User: How does this 64-residue minibinder sit on its target, a bacterial VapC family toxin from a type II toxin-antitoxin system?

Starting design: RRKRKPMKLLTSLSRRQLRAAMKAYYARLEGEDVEDPITDEEMEATLDRYDRERDELERARREQ

Target: MSKYVLDASAILAFLNEEPGSERVAQVIEGASVSTVNLSEVITKLIDTEMPEDEIALVMDYLAVQIQVYDPEDAWHTARLRAATRNQGLSLGDRACLGLAQKLGHTALTADRAWGELAIDIPVELLR

Folding the sequences together gives this model.
Amino acid sequence: MSKYVLDASAILAFLNEEPGSERVAQVIEGASVSTVNLSEVITKLIDTEMPEDEIALVMDYLAVQIQVYDPEDAWHTARLRAATRNQGLSLGDRACLGLAQKLGHTALTADRAWGELAIDIPVELLR
Amino acid sequence: RRKRKPMKLLTSLSRRQLRAAMKAYYARLEGEDVEDPITDEEMEATLDRYDRERDELERARREQ
């Protein structure tokens, strides 16, 4: 059974029941999330004025495996810049991909630009 | 087998967000050897109750 790493767009698609939400529901329990992408999700929720105590509960309910971003992750992220430059992927996007590479998991995203990457990391698009 | 613990109402979440959170929360409890899974009917009934509670809280806030 394949394991997944979620970017911020996949988590938000699940939480807001956007297209692809049911696919995320199938894999979200036990899926990994970098603390970099977690920060992006929390930022979006704060921007909607969600109280921080409710944000914390939501994150707990999602049952994802939070992976602390460390120096090894920083190297993986940096190495992905050349292969992803033309698609305009952010630091957070590359952190997600680097974590997927590190764990041998599939990256799950709603961002169609990832489908055009010429990289060895497995990517699944929600839509 | 343990009985299901109800998910706490998060008053700032929309109905969609509450449903998504409930799906994740109760799926985890099923993996923790908890009683039968929540049915779709039970989930919608809970969401209806949350909508009423949220409306009550919003009305009370406006009347202060």

Reply: Every structure and outcome here is a computed prediction about the interface, not a measurement. A binder loop lays M7, L10 and L13 across the target surface from M50 to Y61, while binder T11 and S12 hydrogen-bond to target E54. The binder's first helix covers target F14, L15 and L62 and forms salt bridges with target E17. This design is our reference until a round improves on it.

User: Binder S12 rests against target P51 and hydrogen-bonds to E54 through backbone and side chain. Would S12P be preferred over the reference?

Reply: No, the reference is predicted to bind far better. The variant has no reliable placement. Proline lacks both the backbone NH and the hydroxyl, so it probably cannot hold the target's carboxylate.

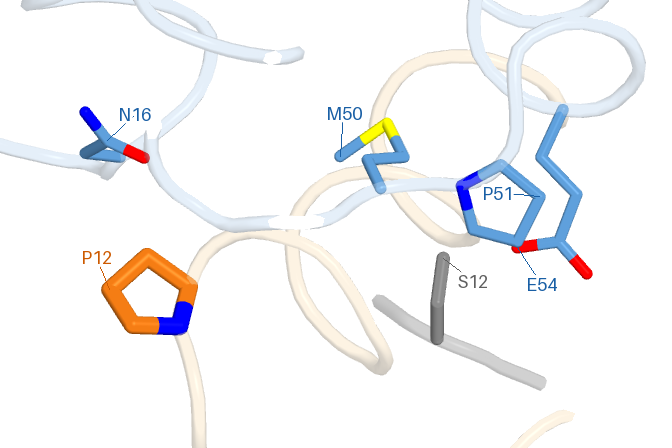
S12P overlaid on the reference pose, with the old side chain gray, the new one orange, and target N16, M50, P51 and E54 blue. Each close-up shows one of several predicted models, with close polar atoms joined by dashes; the text follows the consensus of the predictions, so the two can differ.

User: Binder L13 touches target M50 and V58, and binder Q17 meets target L15 and hydrogen-bonds to N16. Does L13Y/Q17I bind more tightly?

Reply: No; predicted binding is much weaker, and the pose is uncertain. Tyrosine may crowd the patch, and isoleucine's side chain cannot hydrogen-bond, but their effects cannot be separated.

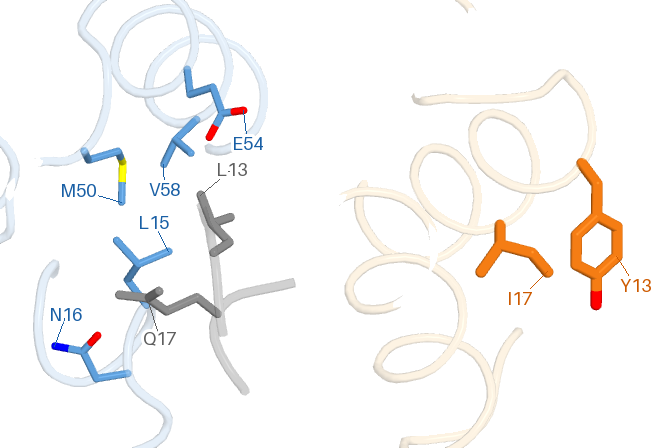
L13Y/Q17I overlaid on the reference pose, near target L15, N16, M50 and V58.

User: Binder A27 grazes target E29, and binder L29 has no consistent partner. Is A27M/L29H deleterious?

Reply: No; it is predicted to be advantageous and becomes the reference. M27 still only brushes target E29, while H29 hydrogen-bonds to it through backbone and side chain. Those bonds may help, though neither replacement can take sole credit.

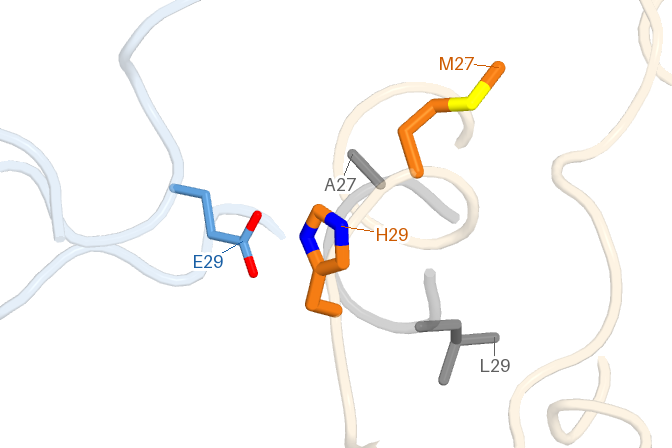
A27M/L29H beside target E29, with the old binder overlaid on the new pose.

User: Given those bonds from binder H29 to target E29, is H29Q a neutral change?

Reply: Yes, it is predicted to be about neutral, so H29 stays. Q29 makes no lasting contact, and binder K8 loses a backbone hydrogen bond to target Y61. The histidine's bonds therefore seem dispensable.

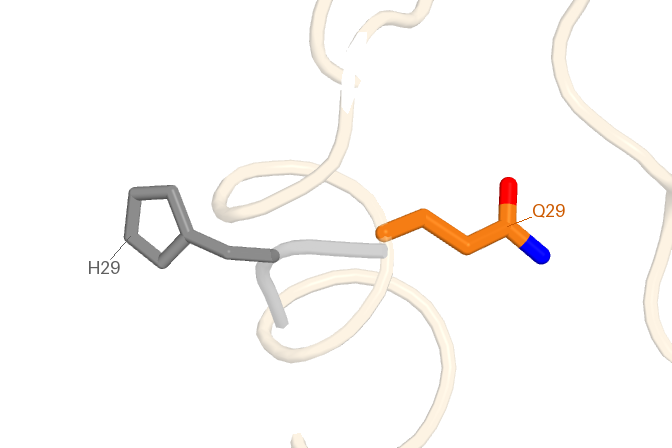
H29Q, with the old binder overlaid on the new pose and no target residue close enough to draw.

User: Binder D51, in the second helix, has no regular contact with the target. Would D51L be preferred?

Reply: Yes, it is predicted to bind better and is carried forward. L51 has no stable contact either, but binder R28 gains a hydrogen bond to the backbone of target Y61. The benefit may be indirect, through how the binder holds its shape.

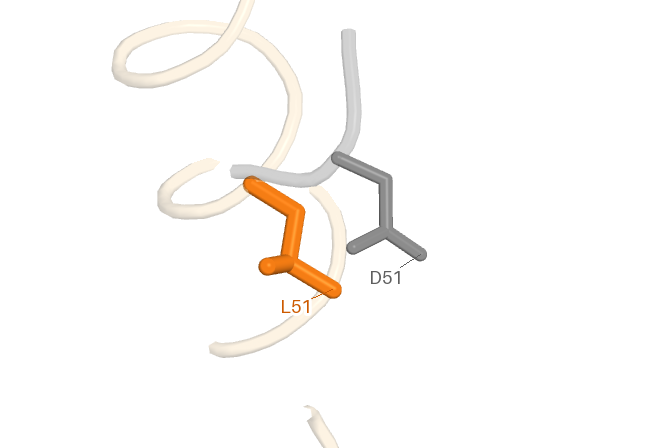
D51L, with no target residue near enough to show.

User: Binder M43, in the same helix, also lacks a steady target partner. Does M43L bind more tightly?

Reply: Yes, modelled binding is tighter, and L43 joins the reference. It forms no persistent contact, so the contacts do not explain the gain.

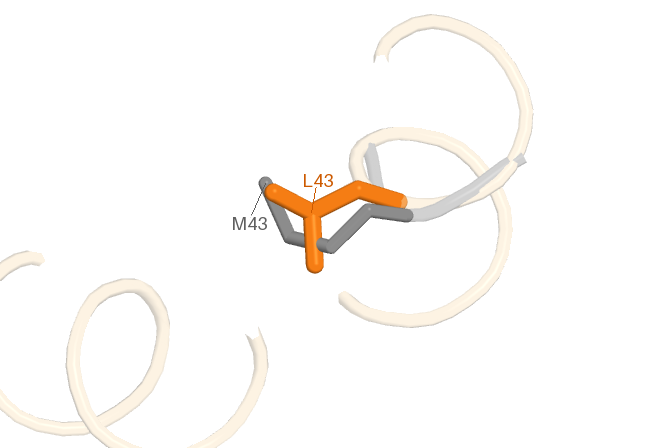
M43L, with no target residue within drawing range.

User: Binder A24 sits against target F14 and L62. Is A24W deleterious?

Reply: Yes, it is predicted to be severely deleterious, leaving no dependable pose. Alanine probably lets the helix lie close to this hydrophobic surface, where an indole ring would not fit.

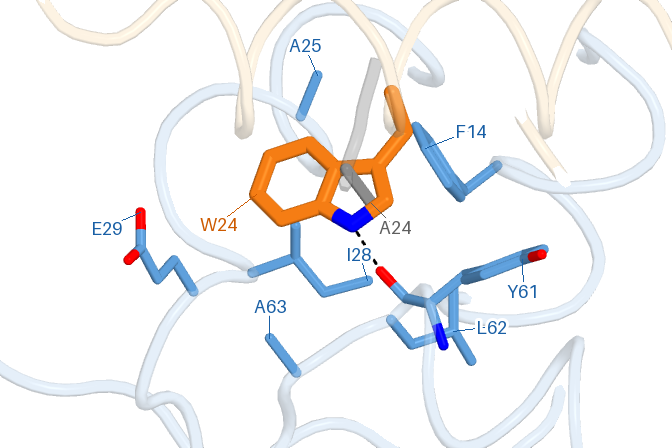
A24W among target F14, I28, Y61 and L62.

User: Binder K23 forms salt bridges with target E17 and E22. Is K23Y neutral?

Reply: No, it is computed to be detrimental. Tyrosine lies against target F14 and A25 instead, which apparently does not repay the loss of charge pairing.

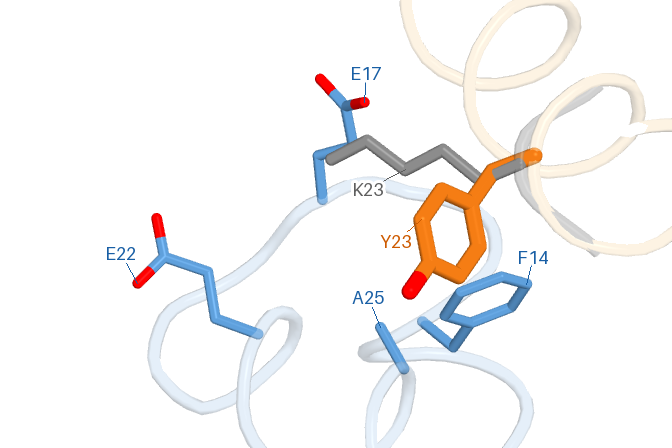
K23Y with target F14, E17, E22 and A25.

User: Binder R28 touches target E29 and A63 and hydrogen-bonds to the backbone of Y61. Would R28A be preferred?

Reply: No, the reference is expected to bind far better. Alanine keeps only the contact with target E29. Binder R19 also loses its packing against target E17, binder K23 its salt bridge there, and binder H29 its backbone bond to target E29. Arginine may brace this whole stretch.

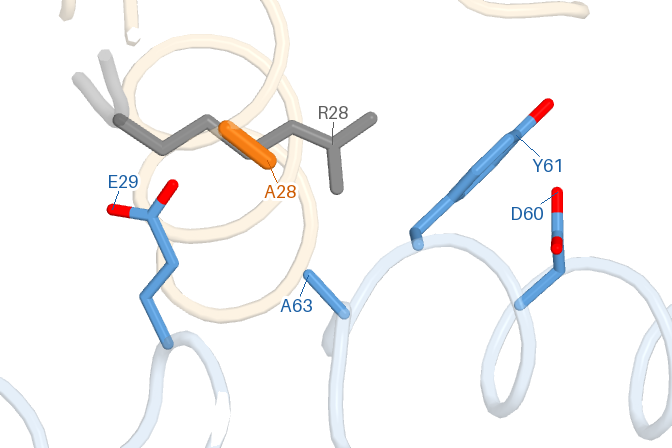
R28A with target E29, D60, Y61 and A63.

User: Binder Q17 engages target L15 and N16, while binder Y25 leans on target Y61. Does Q17L/Y25F bind more tightly?

Reply: No; computed binding is far weaker, with no convincing placement. Losing glutamine's hydrogen bond is a plausible cause, but losing tyrosine's hydroxyl could also contribute.

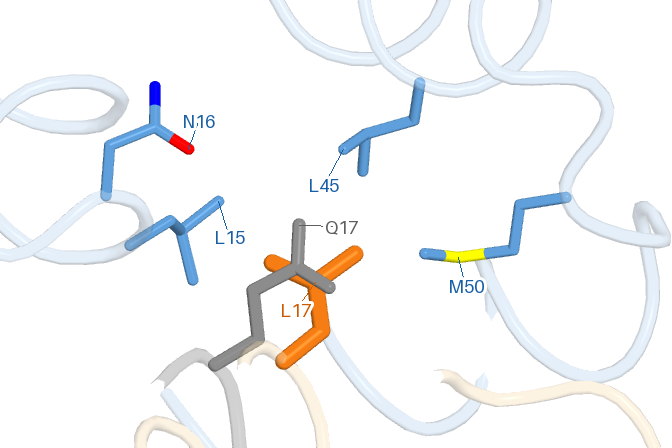
Q17L with target L15, N16, L45 and M50.

User: Binder A20 nestles against target F14 and L15. Is A20V deleterious?

Reply: Yes, strongly so in the prediction, and no clear pose emerges. Even valine may be too bulky here, and its branched side chain also suits a helix less well.

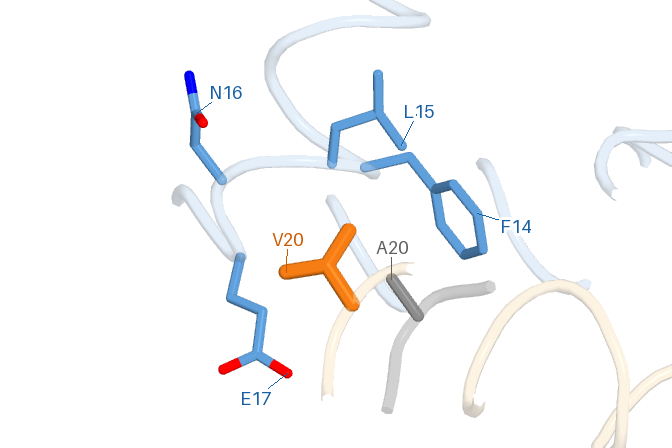
A20V with target F14, L15, N16 and E17.

User: Back to binder R28, which reaches target E29, A63 and the Y61 backbone. Is R28N neutral?

Reply: No, it is predicted to be highly detrimental. Asparagine touches only target A63. Binder K8 and L10 lose contacts with target Y61, and binder K23 its salt bridge to target E17. As with alanine, the missing reach or charge probably matters.

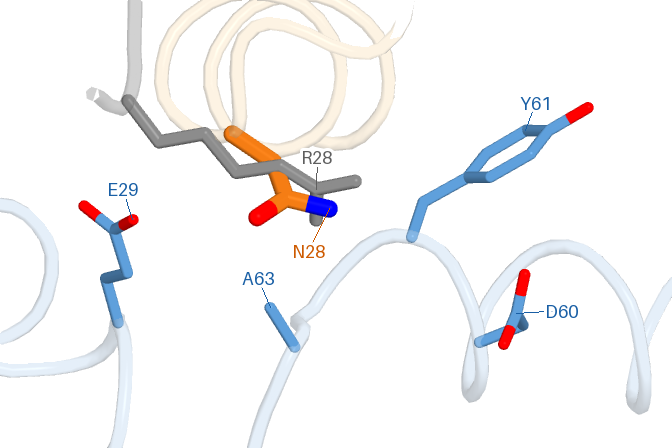
R28N with target E29, D60, Y61 and A63.

User: Binder Q17 contacts target L15 and hydrogen-bonds to N16. Would Q17Y be preferred?

Reply: No, the predictions strongly favor the reference. Tyrosine keeps both interactions and adds target L45, M50 and V58, but the pose shifts. Binder T11, L13 and S14 gain contacts, while binder M7 loses target Y61 and binder K8 loses target L57 and its bond to Y61. The ring seems to find room by displacing the loop.

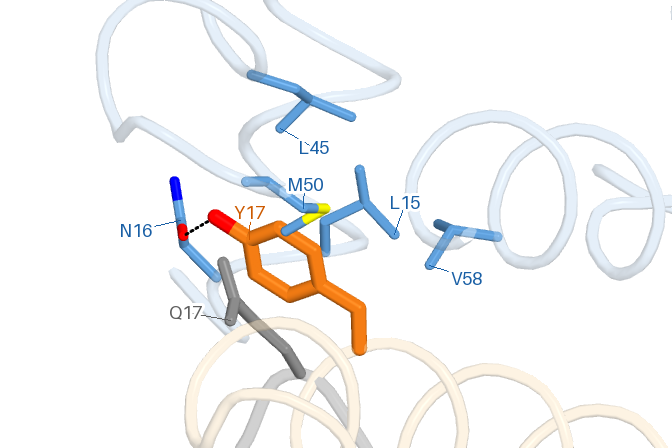
Q17Y with target L15, N16, L45, M50 and V58.

User: Binder L10 lies against target E54, L57 and Y61, and binder R16 against target E17. Does L10K/R16K bind more tightly?

Reply: No; binding is expected to be much weaker, and the placement is unreliable. A charge in leucine's largely hydrophobic site is a likely problem, though R16K may share the blame.

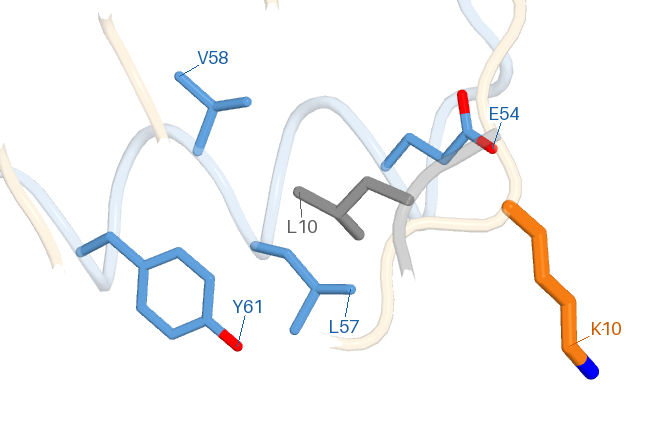
L10K with target E54, L57, V58 and Y61.

User: Taking binder L10 alone, with its contacts to target E54, L57 and Y61, is L10G deleterious?

Reply: Yes, the predicted loss is large, with no trustworthy pose. Glycine removes the side chain and loosens the backbone, suggesting that leucine anchors the loop.

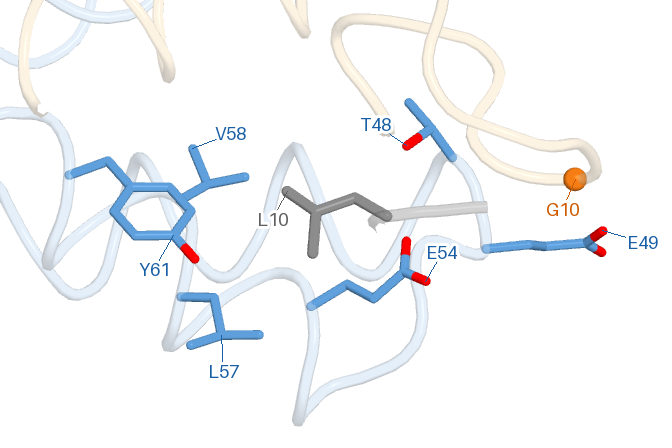
L10G overlaid on the reference pose, near target E54, L57, V58 and Y61.

User: In the current reference, binder H29 has a backbone hydrogen bond to target E29. Is H29D neutral?

Reply: Yes, modelled binding is essentially unchanged, and the reference stays. Aspartate only skims target E29. Like glutamine, it suggests that this position tolerates different polar residues.

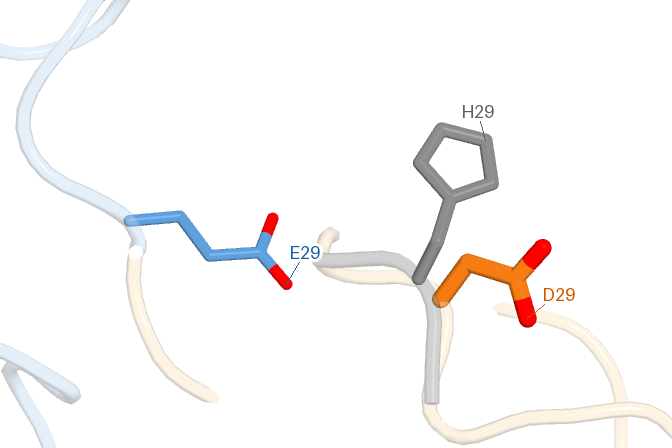
H29D beside target E29.

User: Binder Q17 still meets target L15 and bonds to N16. Would Q17K be preferred?

Reply: No, the reference is computed to bind far better. Lysine bonds to target N16 but trades L15 for M50, and binder R19 loses its packing against target E17. Since tyrosine also keeps the bond, glutamine's size and fit probably matter beyond hydrogen bonding.

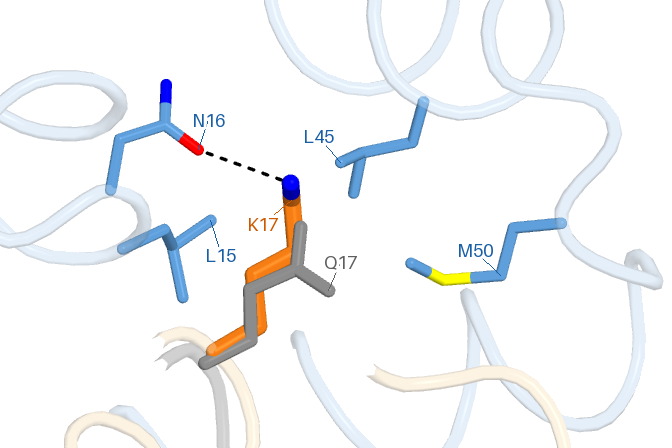
Q17K with target L15, N16, L45 and M50.

User: Binder S12 touches target P51 and bonds to E54, while binder A20 meets target F14 and L15. Does S12Y/A20F bind more tightly?

Reply: No; predicted binding is far weaker, and the pose is unresolved. Both replacements put rings where small residues sit close to the target, so either could cause crowding.

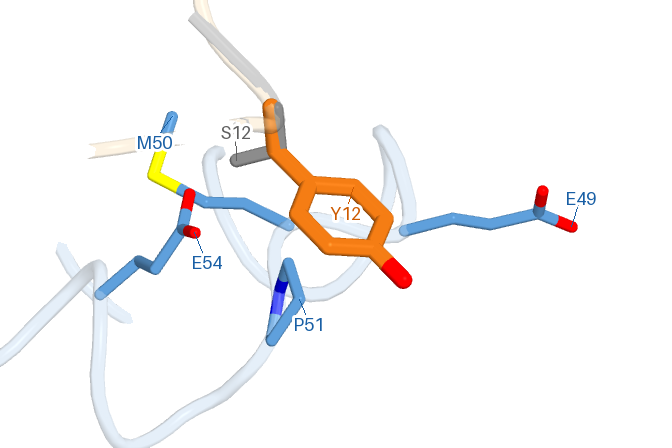
S12Y overlaid on the reference pose, near target E49, M50, P51 and E54.

User: Which design is best overall?

Reply: The one carrying A27M/L29H/M43L/D51L. It is predicted to bind far better than the start, and its interface is modelled with confidence.

Final design: RRKRKPMKLLTSLSRRQLRAAMKAYYMRHEGEDVEDPITDEELEATLDRYLRERDELERARREQ

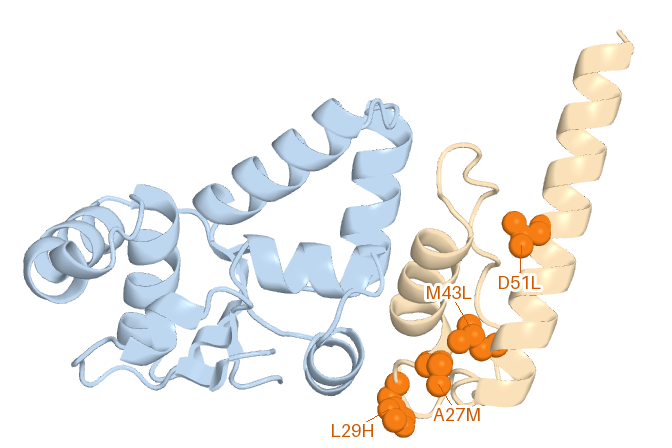
The final complex, with the target pale blue, the binder pale orange, and side chains that differ from the start as orange spheres.

User: What does this target want from a binder?

Reply: In the binder's loop, the predictions favor a hydrophobic L10 against target L57 and Y61, and a small hydrogen-bond donor, S12, at target E54. Along the first helix, they favor alanines at 20 and 24 over target F14, L15 and L62, glutamine at 17 beside target N16, and a positive K23 near target E17 and E22. Just beyond, they favor the long binder R28 reaching the backbone of target Y61.

They disfavor enlarging the alanines, putting proline at 12, stripping the side chain at 10, shortening R28, or trading Q17 or K23 for aromatic packing. Binder position 29 is more forgiving. The predicted gains come at the edge of the interface and from leucines at 43 and 51 in the second helix, with the central contacts left intact.